The target is a DUF6957 domain-containing protein from Pseudomonadaceae.

Target sequence: MKLQFLDISGNQKALEIADFLWGKAPAINGTDLSRDEILHELHRRNTTKQYCLVKDWTLVELEMSDEARQHIEADGFVARLIHANEVVEDSAGRFLPGYWVRSSLQQRYEGDGFFETRSTIYVLLGIGRHKKVRDDIVYSIRP

Starting minibinder sequence: MREKISKSEVIEIIKELIKIGKRKGKSAARVSSHALSLVRGYVEDNGDEDLFDELVEVVIKELNKVYSD

The predicted pose of the binder on its target:
Amino acid sequence: MKLQFLDISGNQKALEIADFLWGKAPAINGTDLSRDEILHELHRRNTTKQYCLVKDWTLVELEMSDEARQHIEADGFVARLIHANEVVEDSAGRFLPGYWVRSSLQQRYEGDGFFETRSTIYVLLGIGRHKKVRDDIVYSIRP
Amino acid sequence: MREKISKSEVIEIIKELIKIGKRKGKSAARVSSHALSLVRGYVEDNGDEDLFDELVEVVIKELNKVYSD
Repeated sequence: MKLQFLDISGNQKALEIADFLWGKAPAINGTDLSRDEILHELHRRNTTKQYCLVKDWTLVELEMSDEARQHIEADGFVARLIHANEVVEDSAGRFLPGYWVRSSLQQRYEGDGFFETRSTIYVLLGIGRHKKVRDDIVYSIRP
Repeated sequence: MREKISKSEVIEIIKELIKIGKRKGKSAARVSSHALSLVRGYVEDNGDEDLFDELVEVVIKELNKVYSD
């Protein structure tokens, strides 16, 4: 007997989590600025927020009900976040290099690689992924 | 979590996630980090400290099995 089909007897949830973490998705640009250029840009913005440089990141569009999305938007946020498999540098020392991180919700992002949340600017190094993922999948993994 | 997942189901999810990570060429360290994060999520939703230790053992045993070959 030959086994010719993809073995999908495994847990569908495991496949969805793995696809979120490591699956292919459309590429999007972050920033190619050097660390020094990044620090100069953050200074120019005159912000008191922390910064976190990340690699192997995904801009996650959270899939949720319209009601949940409207609550988020009423609070001044967008249902997007960054999941990054590698922290390069965190200004507050919250995460060591090599740790993974999940941001809180987007407050402001203009596609320039500087992803702003309430407390932190996540600086998205190089190329990342852009992916729509159900919120229950994203939040099933806790730091 | 939005849906309740049984202990036997989460154990299966953990094992499959580790196997998938290995197949995709991810290091044991990275797969371990994400598998343990899945354990933390499940335990927080179910509130059982003894469960945490049990599920960590599942991760360790499966990592050793999968990455020993």

All the structures and binding effects described here are computed predictions, not measurements.

What does Glu9→Thr do in the binder's first helix? Predicted affinity is about the same, so the starting design remains the running best. Glu9 has no steady contact with the target, and the shorter threonine only grazes target Gly10. Binder Glu12 picks up contacts with target Gly10 and Asn11, to no evident benefit.

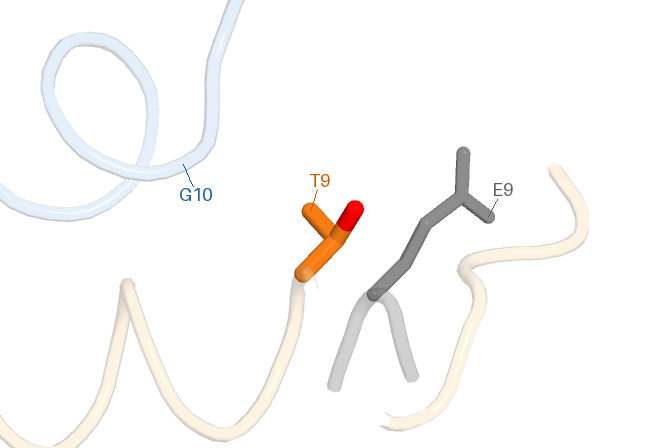
Glu9→Thr beside target Gly10, with the old side chain in gray, the new one in orange and the target in blue. Throughout, dashed lines are the polar contacts of just the one model drawn; some don't hold up in repeat predictions, and the text doesn't count them.

How does His34→Phe + Arg40→Ala fare in the second helix? The design ranks about level with the running best and is not kept. Phenylalanine cannot make histidine's hydrogen bond to target Asn85, but it packs more widely, reaching target His83 and Ile141. Alanine gives up arginine's hydrogen bonds to the backbone of target Arg142 and Pro143. A gain at one position may offset a loss at the other.

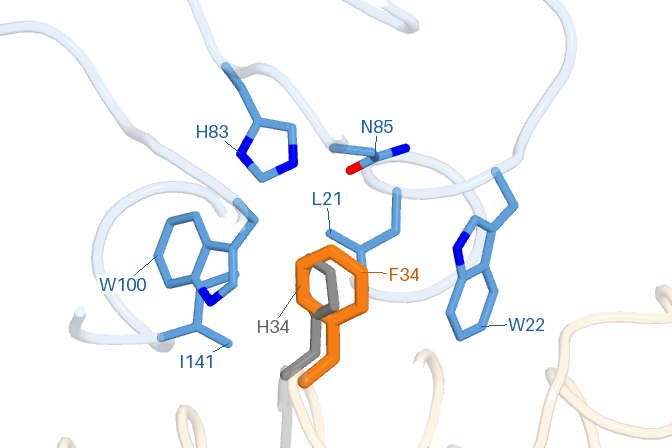
His34→Phe among target Leu21, Trp22, His83, Asn85, Trp100 and Ile141.

What comes of Ile20→Thr + Gly21→Gln in the first helix? Predicted affinity decreases sharply, and the binder can no longer be placed reliably on the target. Binder Ile20 normally rests against target Ala14, Leu15, Ala18 and Trp22, with Gly21 just brushing that tryptophan. A small polar threonine probably covers this nonpolar patch poorly, and glutamine may not fit where glycine sits.

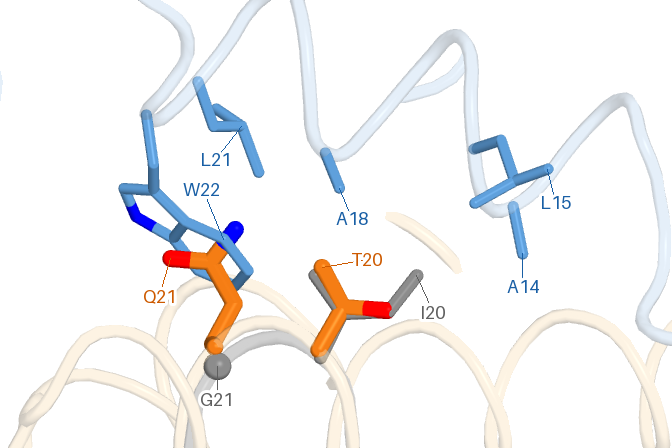
Ile20→Thr + Gly21→Gln overlaid on the earlier pose, with target Ala14, Leu15, Ala18, Leu21 and Trp22.

What about Lys26→Ile, in the loop between the binder's helices? This design is predicted to bind more tightly and becomes the running best. Both side chains lie against target Trp22, so no new partner explains the gain. A branched, uncharged side chain plausibly suits the indole ring better than a flexible, charged lysine.

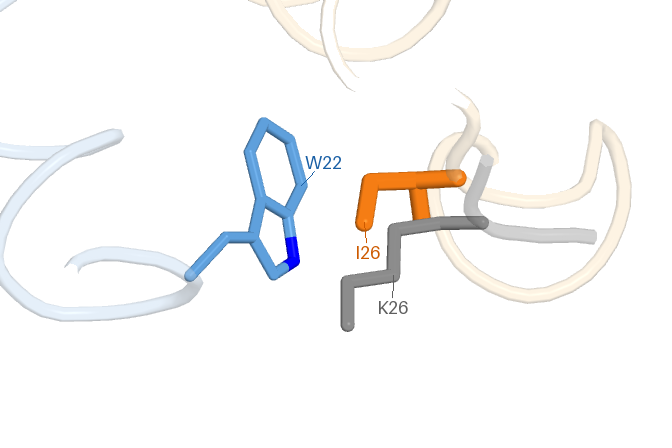
Lys26→Ile next to target Trp22.

Where does Arg30→Tyr + Ser37→Phe, in the second helix, leave the design? It ranks far below the running best, with no dependable bound arrangement. Binder Arg30 only skims the target, but Ser37 hydrogen-bonds to target Trp100 and the backbone of Arg142. Replacing its hydroxyl with a bulky ring could disrupt that close fit, though the tyrosine may share the blame.

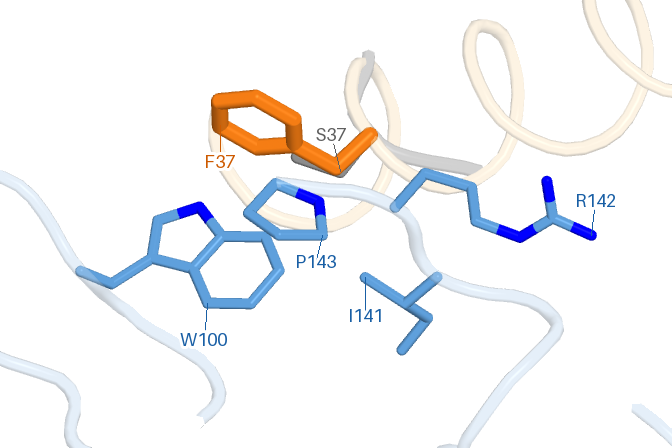
Ser37→Phe with target Trp100, Ile141, Arg142 and Pro143.

How does the binder respond to Arg2→Asn + Glu12→Tyr? It is predicted to bind more weakly. Near the binder's N terminus, position 2 loses its contact with target Asp136. In the first helix, Tyr12 settles against target Gly10 and Asn11, but binder Glu16 comes away from target Asn11 and Ala14. The new packing apparently does not make up for what is lost.

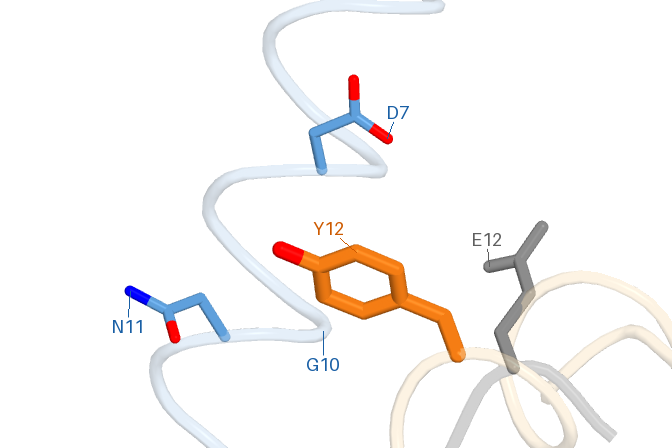
Glu12→Tyr near target Asp7, Gly10 and Asn11.

What is the effect of Ser37→Trp + Glu44→Asp in the second helix? The design ranks lower. Tryptophan spreads over target His83, Trp100 and Ile141 but lacks serine's side-chain hydrogen bonds, and binder His34 loses its packing against target Trp100. Asp44 preserves the salt bridge to target Arg142, which makes position 37 the likelier source of the loss.

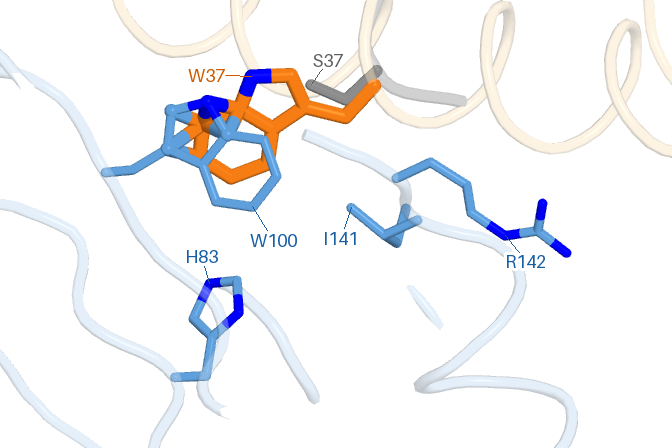
Ser37→Trp with target His83, Trp100, Ile141 and Arg142.

What happens with Arg30→Glu + His34→Trp, on the same helix? Predicted affinity increases, and both mutations join the running best. Where arginine made only glancing contact, Glu30 accepts a hydrogen bond from target Trp22. Trp34 gives up histidine's bond to target Asn85, but extends the packing from target Leu21 and Trp100 to Trp22, His83 and Ile141. The larger ring seems to fill this largely hydrophobic site well, although the gain belongs to the pair.

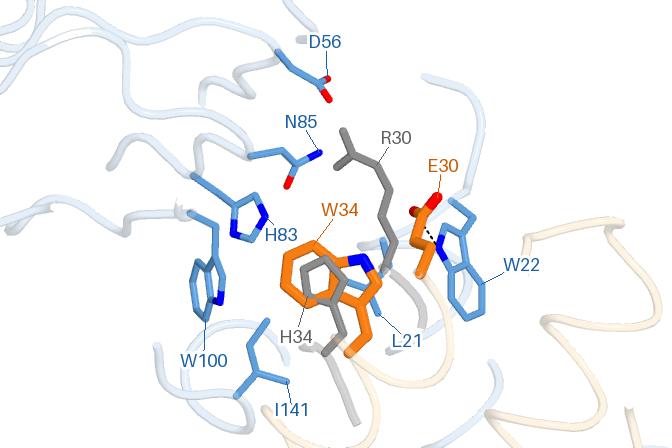
Arg30→Glu + His34→Trp with target Leu21, Trp22, His83, Asn85, Trp100 and Ile141.

How does Glu16→Asp play out in the first helix? Predicted affinity is essentially unchanged, and Glu16 stays. Glutamate lies along target Ser9, Asn11 and Ala14, which the shorter aspartate scarcely reaches. This suggests that the packing here contributes little.

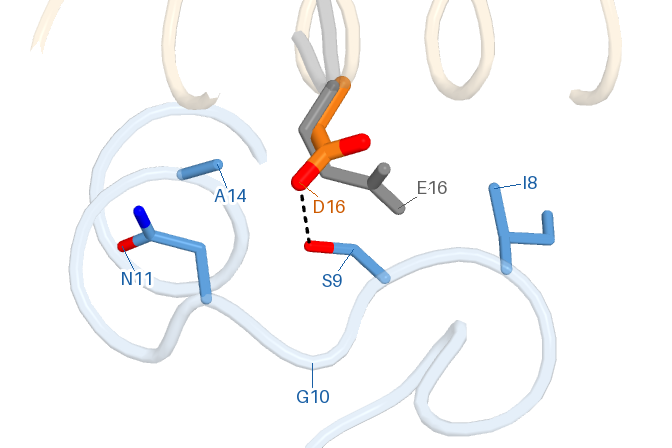
Glu16→Asp beside target Ile8, Ser9, Gly10, Asn11 and Ala14.

What follows from Leu17→Arg + Tyr42→Phe, one in each helix? The design ranks far worse, and its position on the target becomes uncertain. Binder Leu17 nestles against target Ile17, Ala18 and Trp22, whereas Tyr42 hardly meets target Ser140. Forcing a charge into the leucine's nonpolar site is the more probable cause, though the two mutations are not separated.

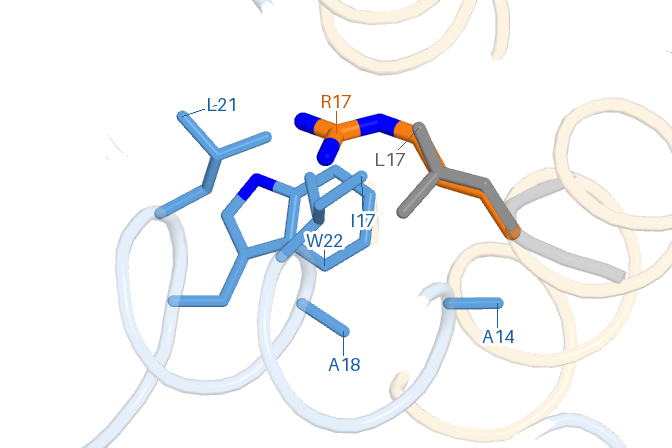
Leu17→Arg overlaid on the earlier pose, with target Ala14, Ile17, Ala18, Leu21 and Trp22.

And Arg2→Trp + Gly21→Phe, near the N terminus and in the first helix? The binder is predicted to bind much more weakly, and no convincing complex emerges. The original residues make only faint contact, Arg2 with target Asp136 and Gly21 with target Trp22. As with the earlier glutamine, position 21 may lack room for a large side chain, but both designs carry a second mutation.

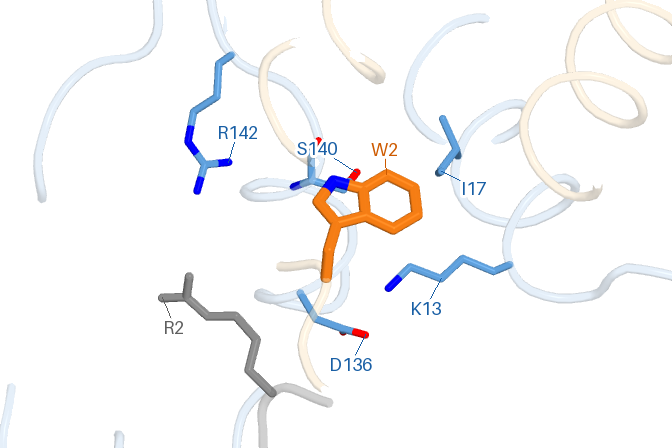
Arg2→Trp overlaid on the earlier pose, with target Lys13, Ile17, Asp136, Ser140 and Arg142.

What does the charge reversal Glu30→Lys do in the second helix? Predicted affinity decreases. The hydrogen bond to target Trp22 disappears, and lysine finds no lasting partner. A carboxylate can accept a bond from the indole NH while a charged amine cannot, which probably explains why glutamate is favored here.

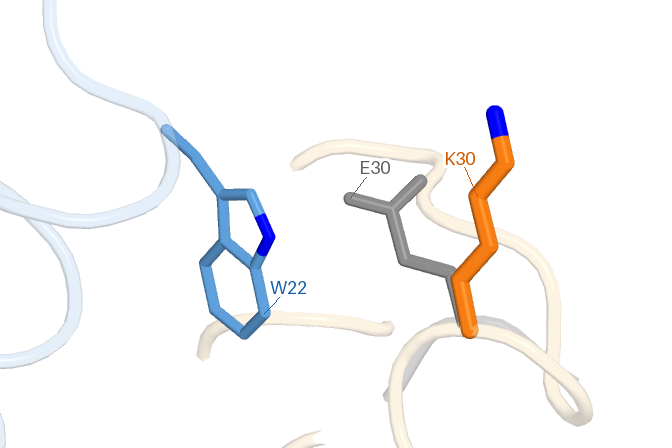
Glu30→Lys next to target Trp22.

How does Met1→Ala + Arg40→Phe compare with the running best? It ranks worse. The binder's first residue has no steady target contact in either form. In the second helix, Arg40 lies against target Pro143 and hydrogen-bonds to its backbone, while phenylalanine merely brushes it. That loss may be responsible, although the earlier design with Ala40 and Phe34 held level without those contacts.

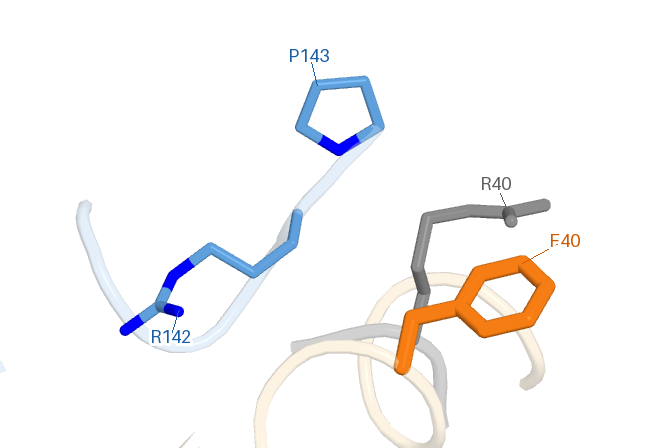
Arg40→Phe with target Arg142 and Pro143.

What is the result of Lys24→Arg + Ser33→Arg, one in each helix? The design ranks higher and takes over as the running best. Position 24 trades packing against target Trp22 for a salt bridge with target Asp19. Ser33 had no stable partner, whereas Arg33 lies against target Trp100 and hydrogen-bonds to the backbone of target Asn85 and Gly98. Arginine's reach and hydrogen-bond donors appear useful at both sites, but their separate shares are unknown.

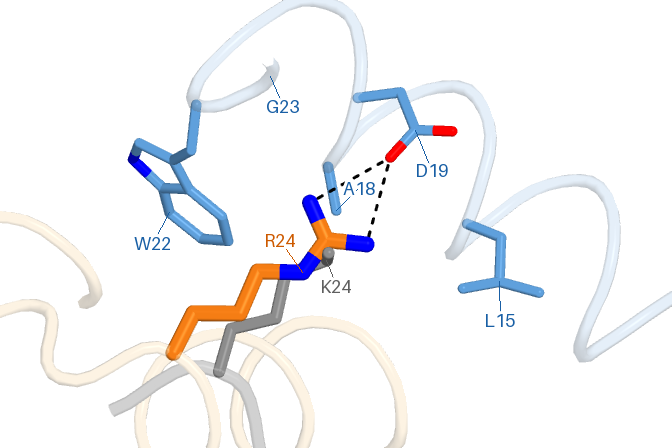
Lys24→Arg with target Leu15, Ala18, Asp19, Trp22 and Gly23.

Where does Arg33→Ser + Ser37→Glu, in the second helix, lead? Predicted affinity decreases greatly. Returning to serine removes the contacts that Arg33 brought. Glu37 still touches target Trp100, but the hydrogen bonds to that residue and to the backbone of target Arg142 are gone. Binder Leu38 and Glu44 also lose packing, which suggests that this stretch of helix sits less snugly.

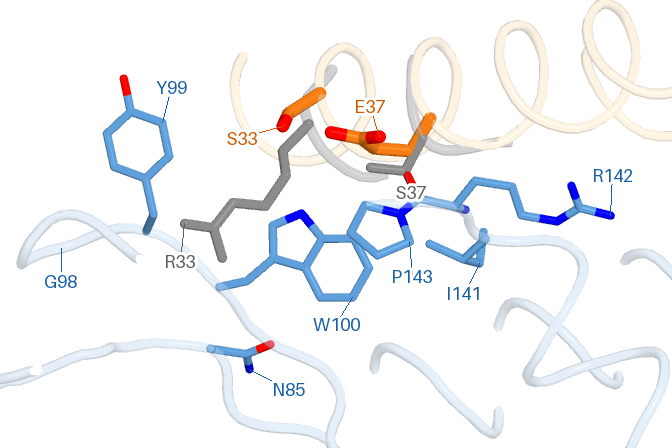
Arg33→Ser + Ser37→Glu with target Asn85, Gly98, Trp100, Ile141 and Arg142.

What about Gly41→Ser, farther along that helix? The design is predicted to bind more weakly. Glycine makes only light contact, while serine hydrogen-bonds to the backbone of target Ser140 and presses against Arg142. However, binder Ser37 loses its bond to target Trp100 and its packing with Trp100 and Ile141. Even a small side chain here may nudge the helix away from more valuable contacts.

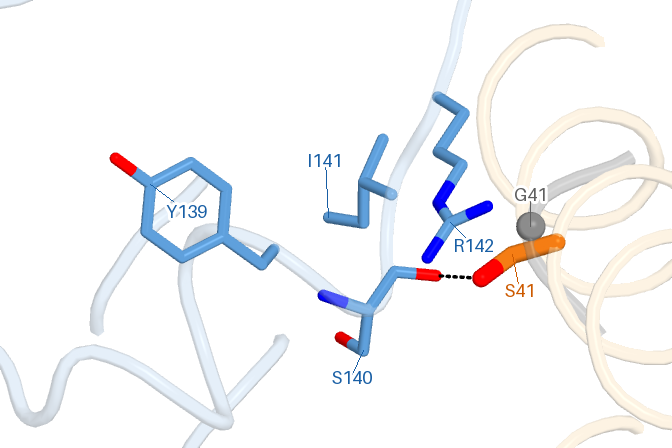
Gly41→Ser with target Tyr139, Ser140, Ile141 and Arg142.

How does Glu44→Asp behave on its own? The design ranks about the same, so Glu44 is retained. Either acid packs against target Arg142 and forms a salt bridge with it. Binder Arg40 exchanges its hydrogen bonds to the target backbone for packing against Arg142, with no clear net cost. This supports the inference that Trp37 was the problem when it accompanied Asp44.

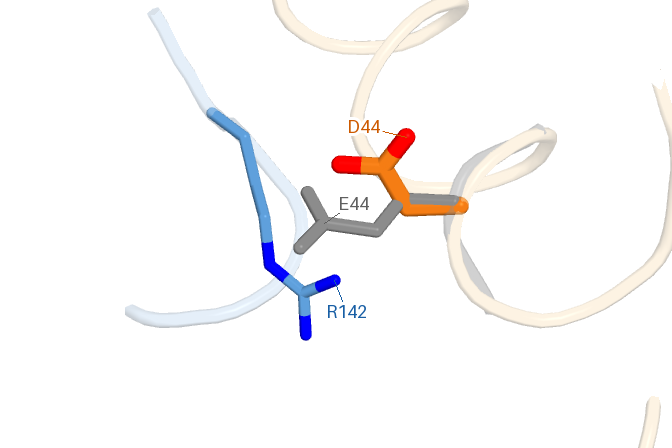
Glu44→Asp next to target Arg142.

What comes of Glu3→Ala + Leu17→Gly, near the N terminus and in the first helix? The design ranks much lower and has no well-defined placement on the target. Binder Glu3 has no steady target contact to lose, but glycine removes the side chain that covers target Ile17, Ala18 and Trp22. It also tends to destabilize helices, so position 17 is the likelier cause.

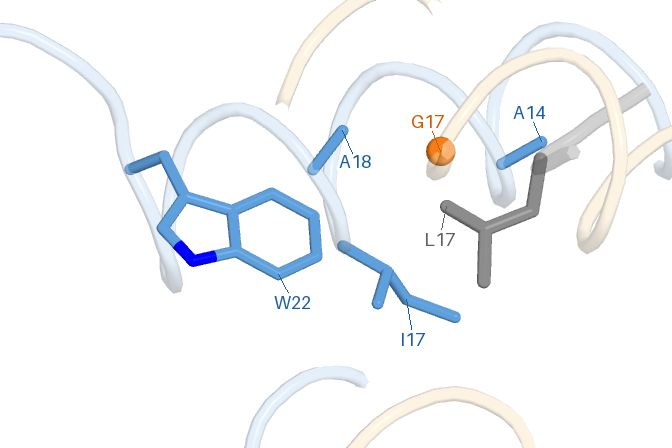
Leu17→Gly with target Ala14, Ile17, Ala18 and Trp22.

How does Trp34→Asn + Ser37→Phe fare in the second helix? Predicted affinity decreases. Asn34 still meets target Leu21 and Trp100 but no longer covers Trp22, His83 or Ile141. Phe37 adds packing against target Arg142 and Pro143 while losing the hydrogen bond to Trp100, and binder Arg33 loses its bonds to the target backbone. A ring can evidently be accommodated at position 37 in this design, but it does not seem to repay these losses.

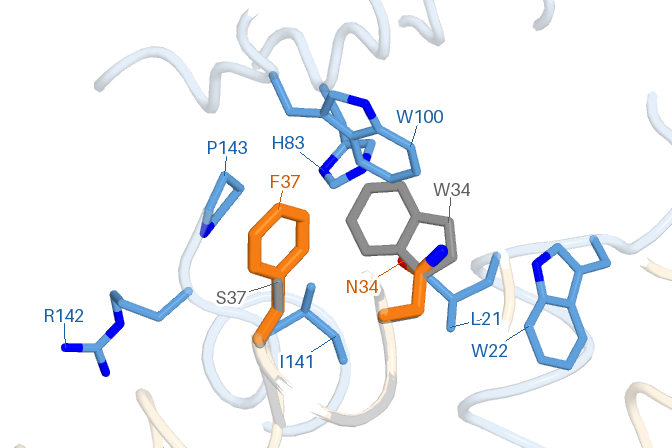
Trp34→Asn + Ser37→Phe with target Leu21, Trp22, His83, Trp100, Ile141, Arg142 and Pro143.

Which design ranks best overall? It is the one carrying Lys24→Arg + Lys26→Ile + Arg30→Glu + Ser33→Arg + His34→Trp. It is predicted to bind far more tightly than the starting design, and its interface is modelled with confidence.

Final minibinder sequence: MREKISKSEVIEIIKELIKIGKRRGISAAEVSRWALSLVRGYVEDNGDEDLFDELVEVVIKELNKVYSD

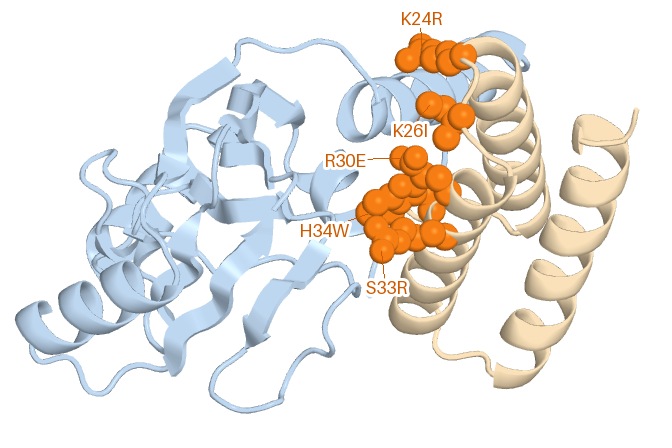
The final complex, with the target in pale blue, the binder in pale orange and the side chains that differ from the start as orange spheres.

What does this target want from a binder? The predictions favor a hydrophobic face on the first helix, with binder Ile13, Leu17 and Ile20 covering the target helix around Ala14, Ile17 and Ala18. They also favor surrounding target Trp22 with nonpolar side chains at binder positions 26 and 31 and a hydrogen-bond acceptor at 30. A large aromatic at 34 spans the site between target Trp22 and Trp100.

Polar contacts complete the best-ranked interface. Binder Arg24 pairs with target Asp19, binder Arg33 and Arg40 reach the target backbone, and acids at binder positions 44 and 45 pair with target Arg142. Glutamate and aspartate serve about equally at 44. Where the second helix runs close to target Trp100 and Arg142, the predictions favor small residues, with a hydrogen-bonding serine at 37 and glycine at 41.

They argue against lysine at binder position 30 and serine at 41. On the less certain evidence of paired mutations, they also disfavor charge or glycine at 17, a small polar residue at 20, and larger side chains at 21 or 37. A new contact is best judged together with what its neighbors lose.